Changes to an antibody Fv against a Sporolactobacillus DUF3842 family protein

Target, a DUF3842 family protein from Sporolactobacillus: MKIAVMDGQGAGLGQTLIKKMRQNLPGDWIIIALGTNTCGTSKMVRSGATIGMSGEKAFCAFCRREAIDCIIAPIGILQPGSIHGEITESMTHAFTQLSCKKYILPVHHPKLLIPCTADIPIKQFIDDIITDLKKVCS

Starting Fv, with heavy (HC) and light (LC) chains each numbered sequentially: VH: EVQLVESGGGLVQPGGSLRLSCAASGFTISYHIMTWVRQAPGKGLEWIGYILTSIDDTYYASWAKSRSTISRDTSKNTVYLQMGSLRAEDMAVYYCARPSRHGPAAIAAWGQGTTVTVSS VL: AIRMTQSPSSFSASTGDRVTITCQASESIDDDLSWYQQKPGKAPKLLIYYANKLESGVPSRFSGSGSGTDFTLTISSLQPEDFATYYCAQDDIDSDDEIVFGGGTKVEIK

The two are predicted to dock like this:
Amino acid sequence: MKIAVMDGQGAGLGQTLIKKMRQNLPGDWIIIALGTNTCGTSKMVRSGATIGMSGEKAFCAFCRREAIDCIIAPIGILQPGSIHGEITESMTHAFTQLSCKKYILPVHHPKLLIPCTADIPIKQFIDDIITDLKKVCS
Amino acid sequence: EVQLVESGGGLVQPGGSLRLSCAASGFTISYHIMTWVRQAPGKGLEWIGYILTSIDDTYYASWAKSRSTISRDTSKNTVYLQMGSLRAEDMAVYYCARPSRHGPAAIAAWGQGTTVTVSS
Amino acid sequence: AIRMTQSPSSFSASTGDRVTITCQASESIDDDLSWYQQKPGKAPKLLIYYANKLESGVPSRFSGSGSGTDFTLTISSLQPEDFATYYCAQDDIDSDDEIVFGGGTKVEIK
């Protein structure tokens, strides 16, 4: 299994997710950390990602060239200008062109509102993704 | 079989420098964090720093940061530690190590160490 | 950096004894704590990670407990090969960029 995890800013969501993946999923799965900046990418690698790549160019090149089983990203990836301006039009386009399964974390977003998710703890979304990924192992 | 072999230890003078090598076999360092830890005679373990080899990012203990450099040569599957301005307290066994995916302090693979002696 | 206080610094014990060693962090490190065993002239050996997860190949008489700031390594029935020095180490990347070892606990034959 080859799984990409994208996050912005300091990658707190991404590092939590990767730690839980390493605790609950097979250790030989390849996890690729796709941060918007070096600091967040480094945190994700320290949390257990196999390799890291940082920035818009690396993200877009990865999406065009790599065959992966799925990608996990915060909802902001779907809207240019999100995550304090870190999400560009090119990143959103590259993400939507991926043919793999996409897990979208419906974290708070000022303009992308998904009914019935506002009061659900982020831990629950992460746990649901982990549970779904375990079905792929079985 | 995972193996880590440190080399480059020996006798150095105060104010001098060291350059240690860690040759890895049985795995590719590009996919791992690589770590240096030392232990002075009769003393505890002391972390020096590590490198996130895939993105060439390094982290150091605050005492080591001003005089230490950790680097890698992926074509030789080797990690290096260079440390300058050596003092008597730098006399130690220096270990190269590879953390598991469970975090940088979950260090499952260790070399046997190389000894650095600092003499007057 | 986070300070790790390990106690006791040493003690004597007999084969068959239940042994406990404690480690205290100056700040919460959640479960980001590992335990090591080291025998003279040897590299350290990882025993426990995530405070309570047993490393592969480590005997089940070793166990870890705790979270936050207070952690304990327990050896349920001390064996002759368990006389060694034990270290904790922390790695909470949210709280500190550094790996910090405890000062060690030497377990000696009584």

All structures and binding outcomes below were predicted, and none was measured.

Trial 1 made HC I55V, Y59H and P104A with LC D31N in the starting design, the initial reference. HC I55 had rested on target T41, S42 and G52, HC Y59 and P104 lay against target R46, and LC D31 formed a salt bridge with target K19. The variant was predicted to be less able to bind and was dropped. HC V55 kept only target G52, both substitutions near R46 largely lost it, and the salt bridge became a hydrogen bond. These losses probably outweighed gains that included a bridge from LC D91 to R46.

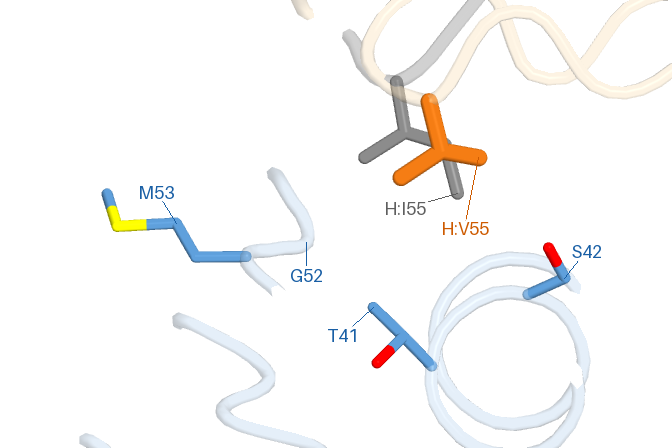
HC I55V beside target T41, S42 and G52, with the old side chain gray, the new one orange and target residues blue. In every panel, a dashed line is a polar contact in that particular model; the description keeps to bonds found in a majority of the models.

Trial 2 modified the binder through HC L52M, S54I and H102G with LC D94T. In CDR-H2, L52 had covered target helix residues S42, V45 and R46, while S54 touched target I51 and hydrogen-bonded to the G52 backbone. HC H102 grazed target R22, and LC D94 hydrogen-bonded to target Q15. Predicted affinity fell sharply, and no reliable complex emerged. Isoleucine lacks serine's hydrogen-bonding hydroxyl, which may have contributed.

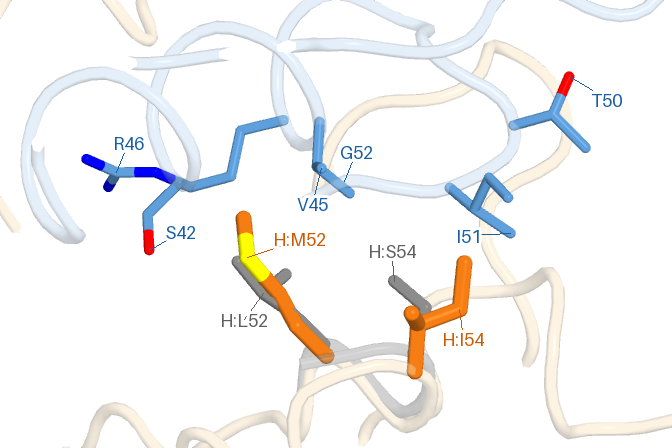
HC S54I and L52M, overlaid on the reference pose, near target S42, V45, R46, I51 and G52.

Trial 3 considered HC R101H and LC K53R. R101, in CDR-H3, had touched target T50 and the likewise positive R22, while K53, in CDR-L2, had no lasting contact. Relative to the reference, modelled affinity was raised, and both changes were carried forward. HC H101 lay against target R22, G48 and T50, and LC R53 hydrogen-bonded to the backbone of target Q23. A mostly neutral histidine probably relieved repulsion, though arginine's new bond could also have explained the gain.

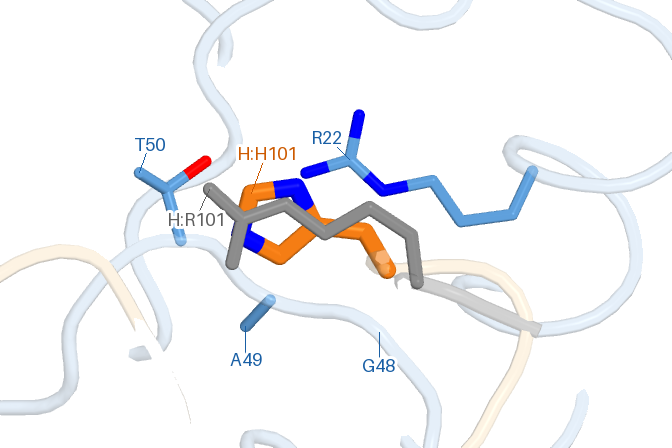
HC R101H among target R22, G48, A49 and T50.

Trial 4 combined HC L52K, S54T, I55V and Y59I, all in CDR-H2. The old residues had spanned the target helix from T41 to R46 and the strand at I51 and G52. This mutant's predicted binding was greatly diminished. It could not be placed with confidence, but a lysine facing hydrophobic V45 and positive R46 on the target was a plausible liability.

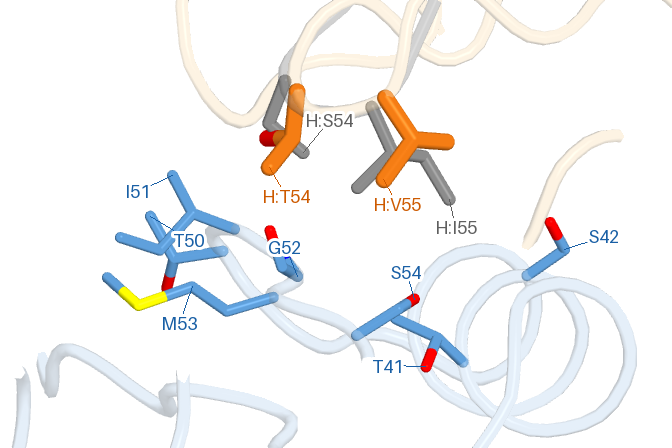
HC I55V and S54T, overlaid on the reference pose, near target T41, S42, I51 and G52.

Trial 5 tried HC Y31N, L52I and I55L with LC D92K. HC Y31 had touched target T50 and I51, HC L52 and I55 held their starting contacts around target S42, and LC D92 had no steady partner. When these changes were introduced, computed binding improved, and the variant became the reference. HC I52 kept target S42, V45 and R46, while HC L55 added target M53 to T41, S42 and G52. HC N31 retained only T50, and LC K92 stayed free. Elsewhere, HC I33 reached target V45 and LC D31 hydrogen-bonded to target Q23, although LC D94 lost its bond to Q15. A closer hydrophobic fit across helix and strand seemed the likeliest reason, but no change was isolated.

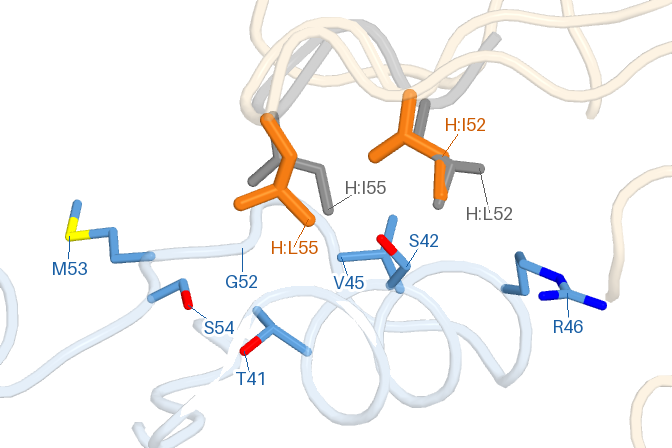
HC I55L and L52I beside target T41, S42, V45, R46, G52 and M53.

Trial 6 made HC Y50E, I52V and S54W with LC D94E. HC Y50 had leaned on target R46, HC I52 and S54 met the helix and strand respectively, and LC D94 brushed target Q15. As a result of these changes, predicted affinity decreased steeply. Salt bridges formed from HC E50 to target R46 and from LC E94 to target K19, and HC W54 still bonded to the strand. However, HC V52 held only target V45, LC D31 lost its bridge to K19, and LC K92 approached that positive charge. The new charge pairs apparently could not compensate for the disturbed fit.

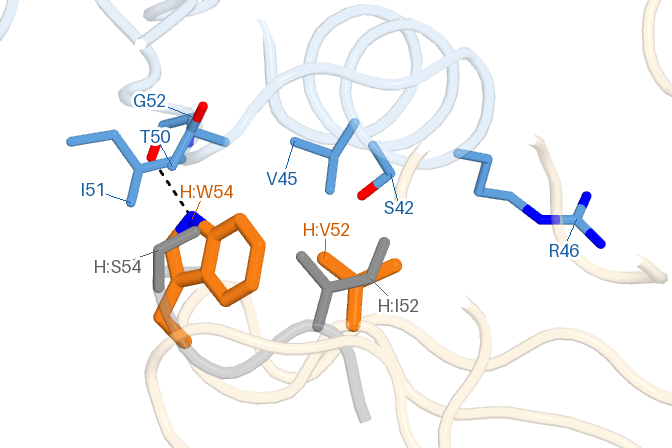
HC S54W and I52V near target S42, V45, R46, I51 and G52.

Trial 7 joined HC I52D to the reversions HC L55I, HC H101R and LC R53K. HC I52 and L55 had covered the target helix and strand, HC H101 met target R22, and LC R53 bonded to target Q23. The variant was expected to be far less able to bind, and it gave no trustworthy pose. Burying aspartate against target V45 was probably costly, as was undoing earlier changes.

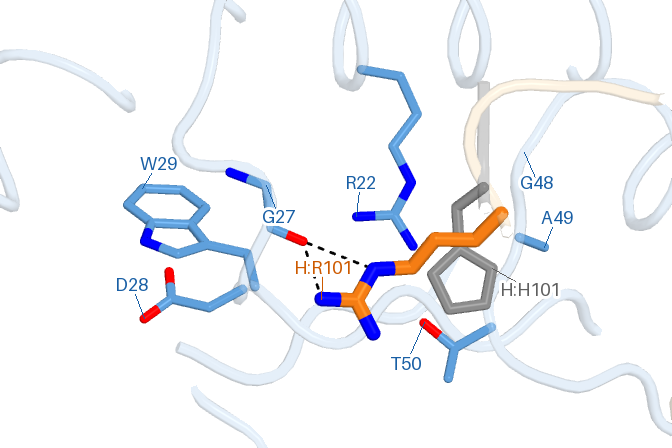
HC H101R among target R22, G27, G48 and T50.

Trial 8 altered the binder through LC N52S and I93S. N52 had made no stable contact, whereas I93, in CDR-L3, lay on target K43, R46 and S47. Modelled affinity held about steady, and the reference was retained. Neither serine engaged the target, HC I52 lost target R46, and HC D57 gained target T38. The packing from LC I93 therefore seemed dispensable, unless the new contact offset its loss.

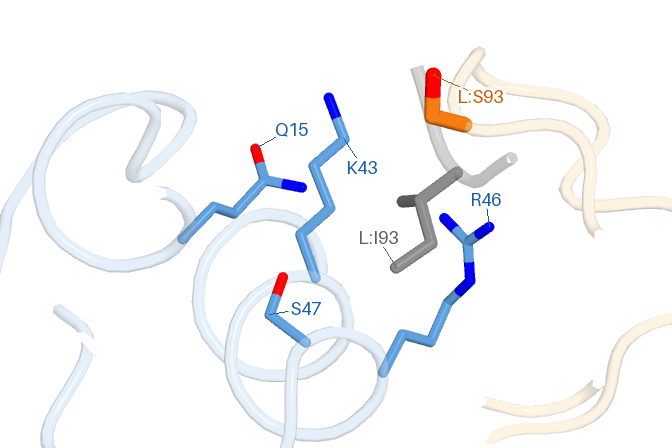
LC I93S beside target Q15, K43, R46 and S47.

Trial 9 considered HC I52T and L55H. I52 had contacted target S42, V45 and R46, and L55 target T41, S42, G52 and M53. Against the reference, predicted affinity was greatly lowered. Both new side chains only skimmed the surface, and HC S54 lost its hold on the target strand as HC T53 moved onto it. This patch appeared to prefer aliphatic side chains to polar ones, though the two changes could not be separated.

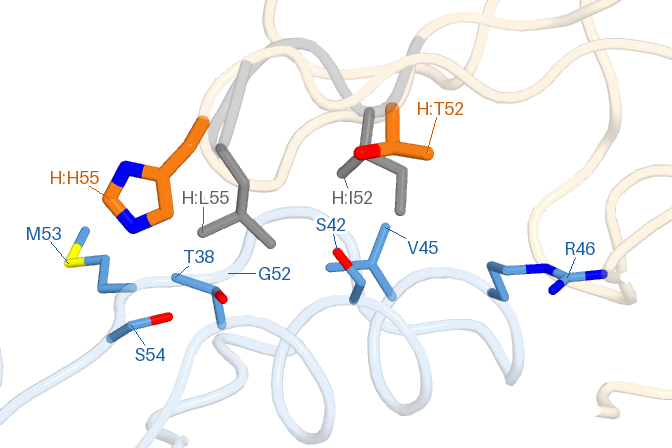
HC L55H and I52T near target T38, S42, V45, R46 and M53.

Trial 10 combined HC Y50W, I52T and H101W with LC Y50Q. HC Y50 and I52 had shared target R46, HC H101 touched target R22, G48 and T50, and LC Y50 lay on target K19 and Q23. The mutant's computed binding was severely diminished. No dependable structure was available to explain this; crowding by the tryptophans and polarity at HC 52 were both possible causes.

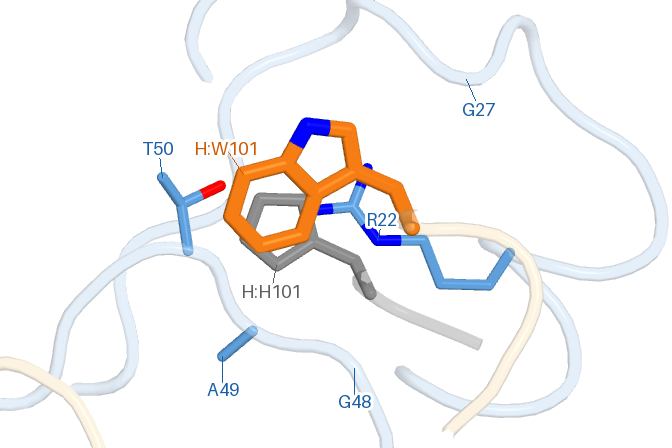
HC H101W among target R22, G27, G48 and T50.

Trial 11 tried HC N31I, S54H and P104W with LC R53A. In that order, the old residues had contacted target T50, the I51 and G52 pair, R46 and Q23. With these changes in the reference, predicted binding was much weakened. HC I31 shifted to target I51, HC H54 kept the strand contacts, and HC W104 added a backbone hydrogen bond to R46. LC A53 lost Q23, however, and HC L55 left target T41 and S42. The larger side chains may have pushed CDR-H2 out of position.

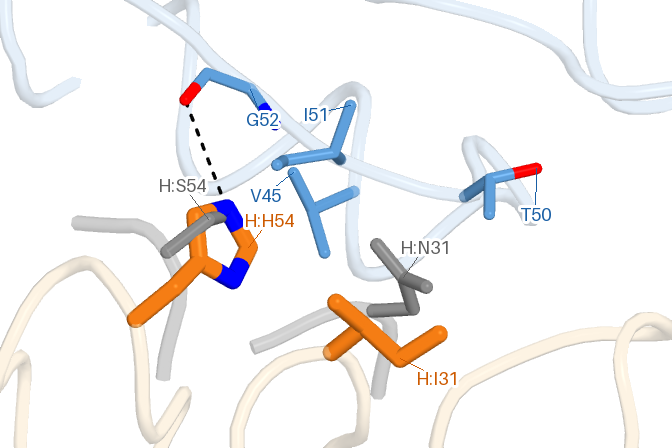
HC S54H and N31I beside target V45, T50, I51 and G52.

Trial 12 paired HC S54W with LC D96E. The serine had touched target I51 and bonded to the G52 backbone, while the aspartate had no regular partner. As a result of the pair, expected affinity decreased greatly, and the binding pose was uncertain. Since the LC change was conservative, the likelier cause was tryptophan's bulk against the strand.

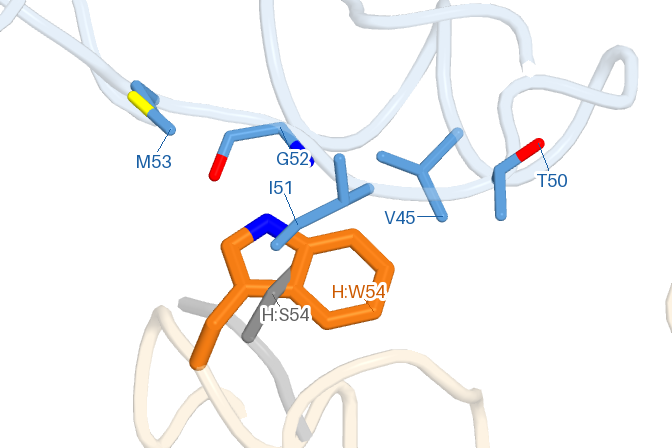
HC S54W near target V45, T50, I51, G52 and M53.

Trial 13 made HC L55Y and H101Y. L55 had reached from target T41 and S42 to G52 and M53, and H101 sat against target R22, G48 and T50. The variant was predicted to be less able to bind. HC Y101 kept the same partners, while HC Y55 gained hydrogen bonds to target S42 but lost M53. LC D31 also lost its bond to target Q23. The added polar contacts perhaps did not replace leucine's fit, though Y101 could have contributed.

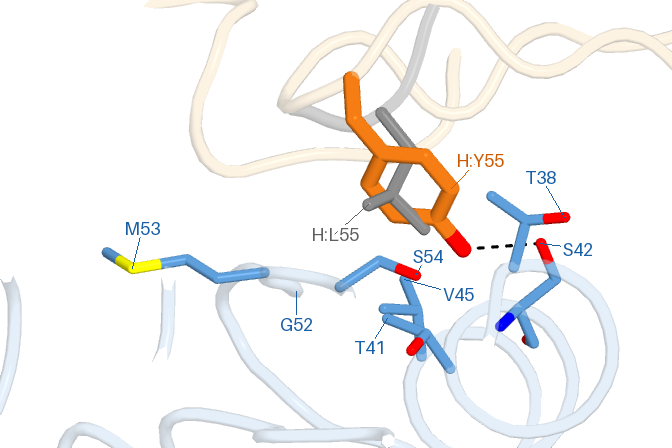
HC L55Y beside target T41, S42, G52 and M53.

Trial 14 modified the binder through HC I33N and P104Y with LC R53I and I93V. HC I33, in CDR-H1, had covered target V45 and R46, HC P104 and LC I93 also met R46, and LC R53 bonded to target Q23. Computed affinity fell a long way. HC Y104 and LC V93 still touched R46, but HC N33, I52 and Y59 did not, and the Q23 bond from LC 53 disappeared. Thinner packing around target V45 and R46 was a likely cause.

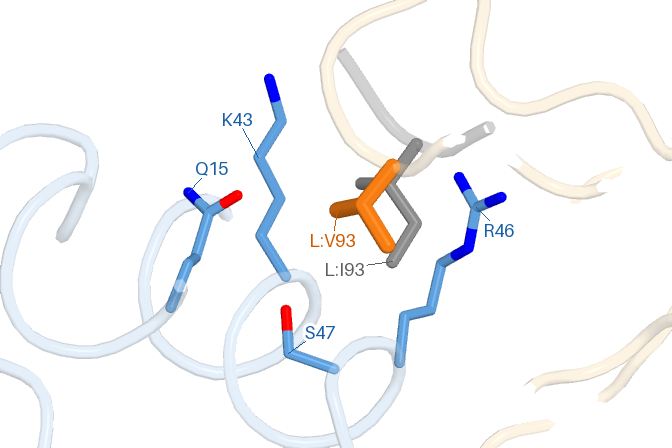
LC I93V near target Q15, K43, R46 and S47.

Trial 15 considered HC I33F, Y50Q and I52T with LC I93E, all at positions that had packed around target R46. Relative to the reference, modelled affinity was sharply lowered. No convincing pose showed whether the glutamate could pair with R46. Reshaping the arginine's hydrophobic surroundings may have outweighed any attraction.

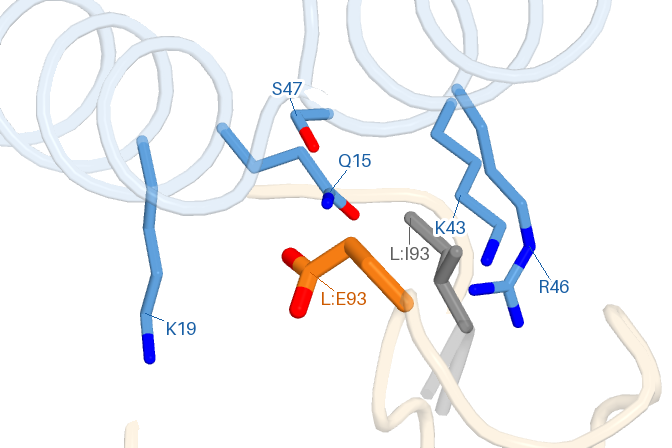
LC I93E beside target K19, K43, R46 and S47.

Trial 16 combined HC S30P and I52D with LC Y50Q and I93R. HC S30 had grazed target I51, HC I52 sat on the helix around V45, LC Y50 met target K19 and Q23, and LC I93 met target K43, R46 and S47. This mutant's predicted binding was heavily diminished, and its contacts could not be assigned. Aspartate on a hydrophobic patch and arginine beside positive target residues were both plausible reasons.

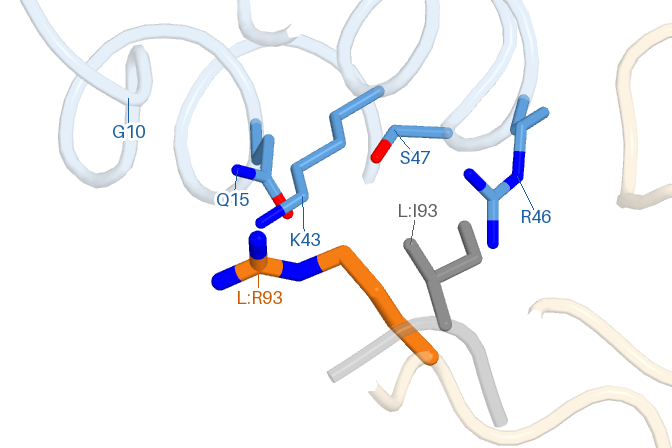
LC I93R, overlaid on the reference pose, near target Q15, K43, R46 and S47.

The best design came from trial 5 and carried HC Y31N, L52I, I55L and R101H with LC K53R and D92K. It was predicted to bind far better than the start, with a confidently modelled interface.

Final sequence: VH: EVQLVESGGGLVQPGGSLRLSCAASGFTISNHIMTWVRQAPGKGLEWIGYIITSLDDTYYASWAKSRSTISRDTSKNTVYLQMGSLRAEDMAVYYCARPSHHGPAAIAAWGQGTTVTVSS VL: AIRMTQSPSSFSASTGDRVTITCQASESIDDDLSWYQQKPGKAPKLLIYYANRLESGVPSRFSGSGSGTDFTLTISSLQPEDFATYYCAQDKIDSDDEIVFGGGTKVEIK

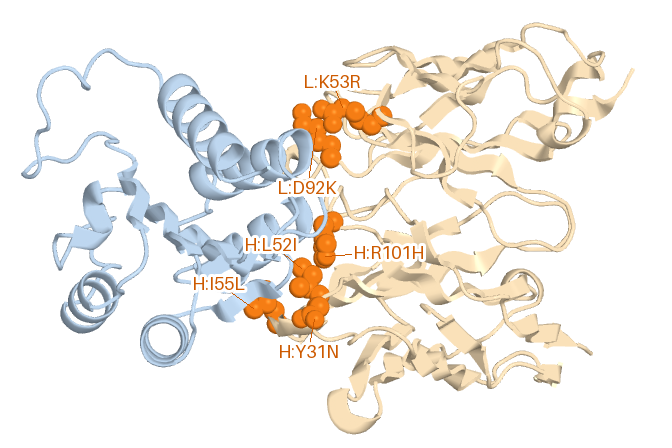
The final complex, with the target pale blue, the binder pale orange and side chains that differ from the start as orange spheres.

The predictions favored a CDR-H2 fitted across the target's helix and neighboring strand: isoleucine at HC 52 against S42, V45 and R46, leucine at HC 55 reaching M53, and a small serine at HC 54 bonding to the G52 backbone. They favored surrounding target R46 with HC I33, Y50, Y59 and P104, with LC D97 supplying the opposite charge. The preferred design also met target K19 with acidic LC D31 and D32, target R22 with a mostly neutral histidine at HC 101, and the target Q23 backbone with arginine at LC 53. LC 93 tolerated serine.

The predictions disfavored designs with polar or charged residues at HC 52, anything larger than serine at HC 54, or aromatic rings at HC 55 or 104. Even methionine and valine at HC 52 appeared only in much poorer variants, and extra salt bridges or hydrogen bonds did not rescue designs whose packing had loosened. Because every trial combined changes, these preferences for individual positions remained inferences.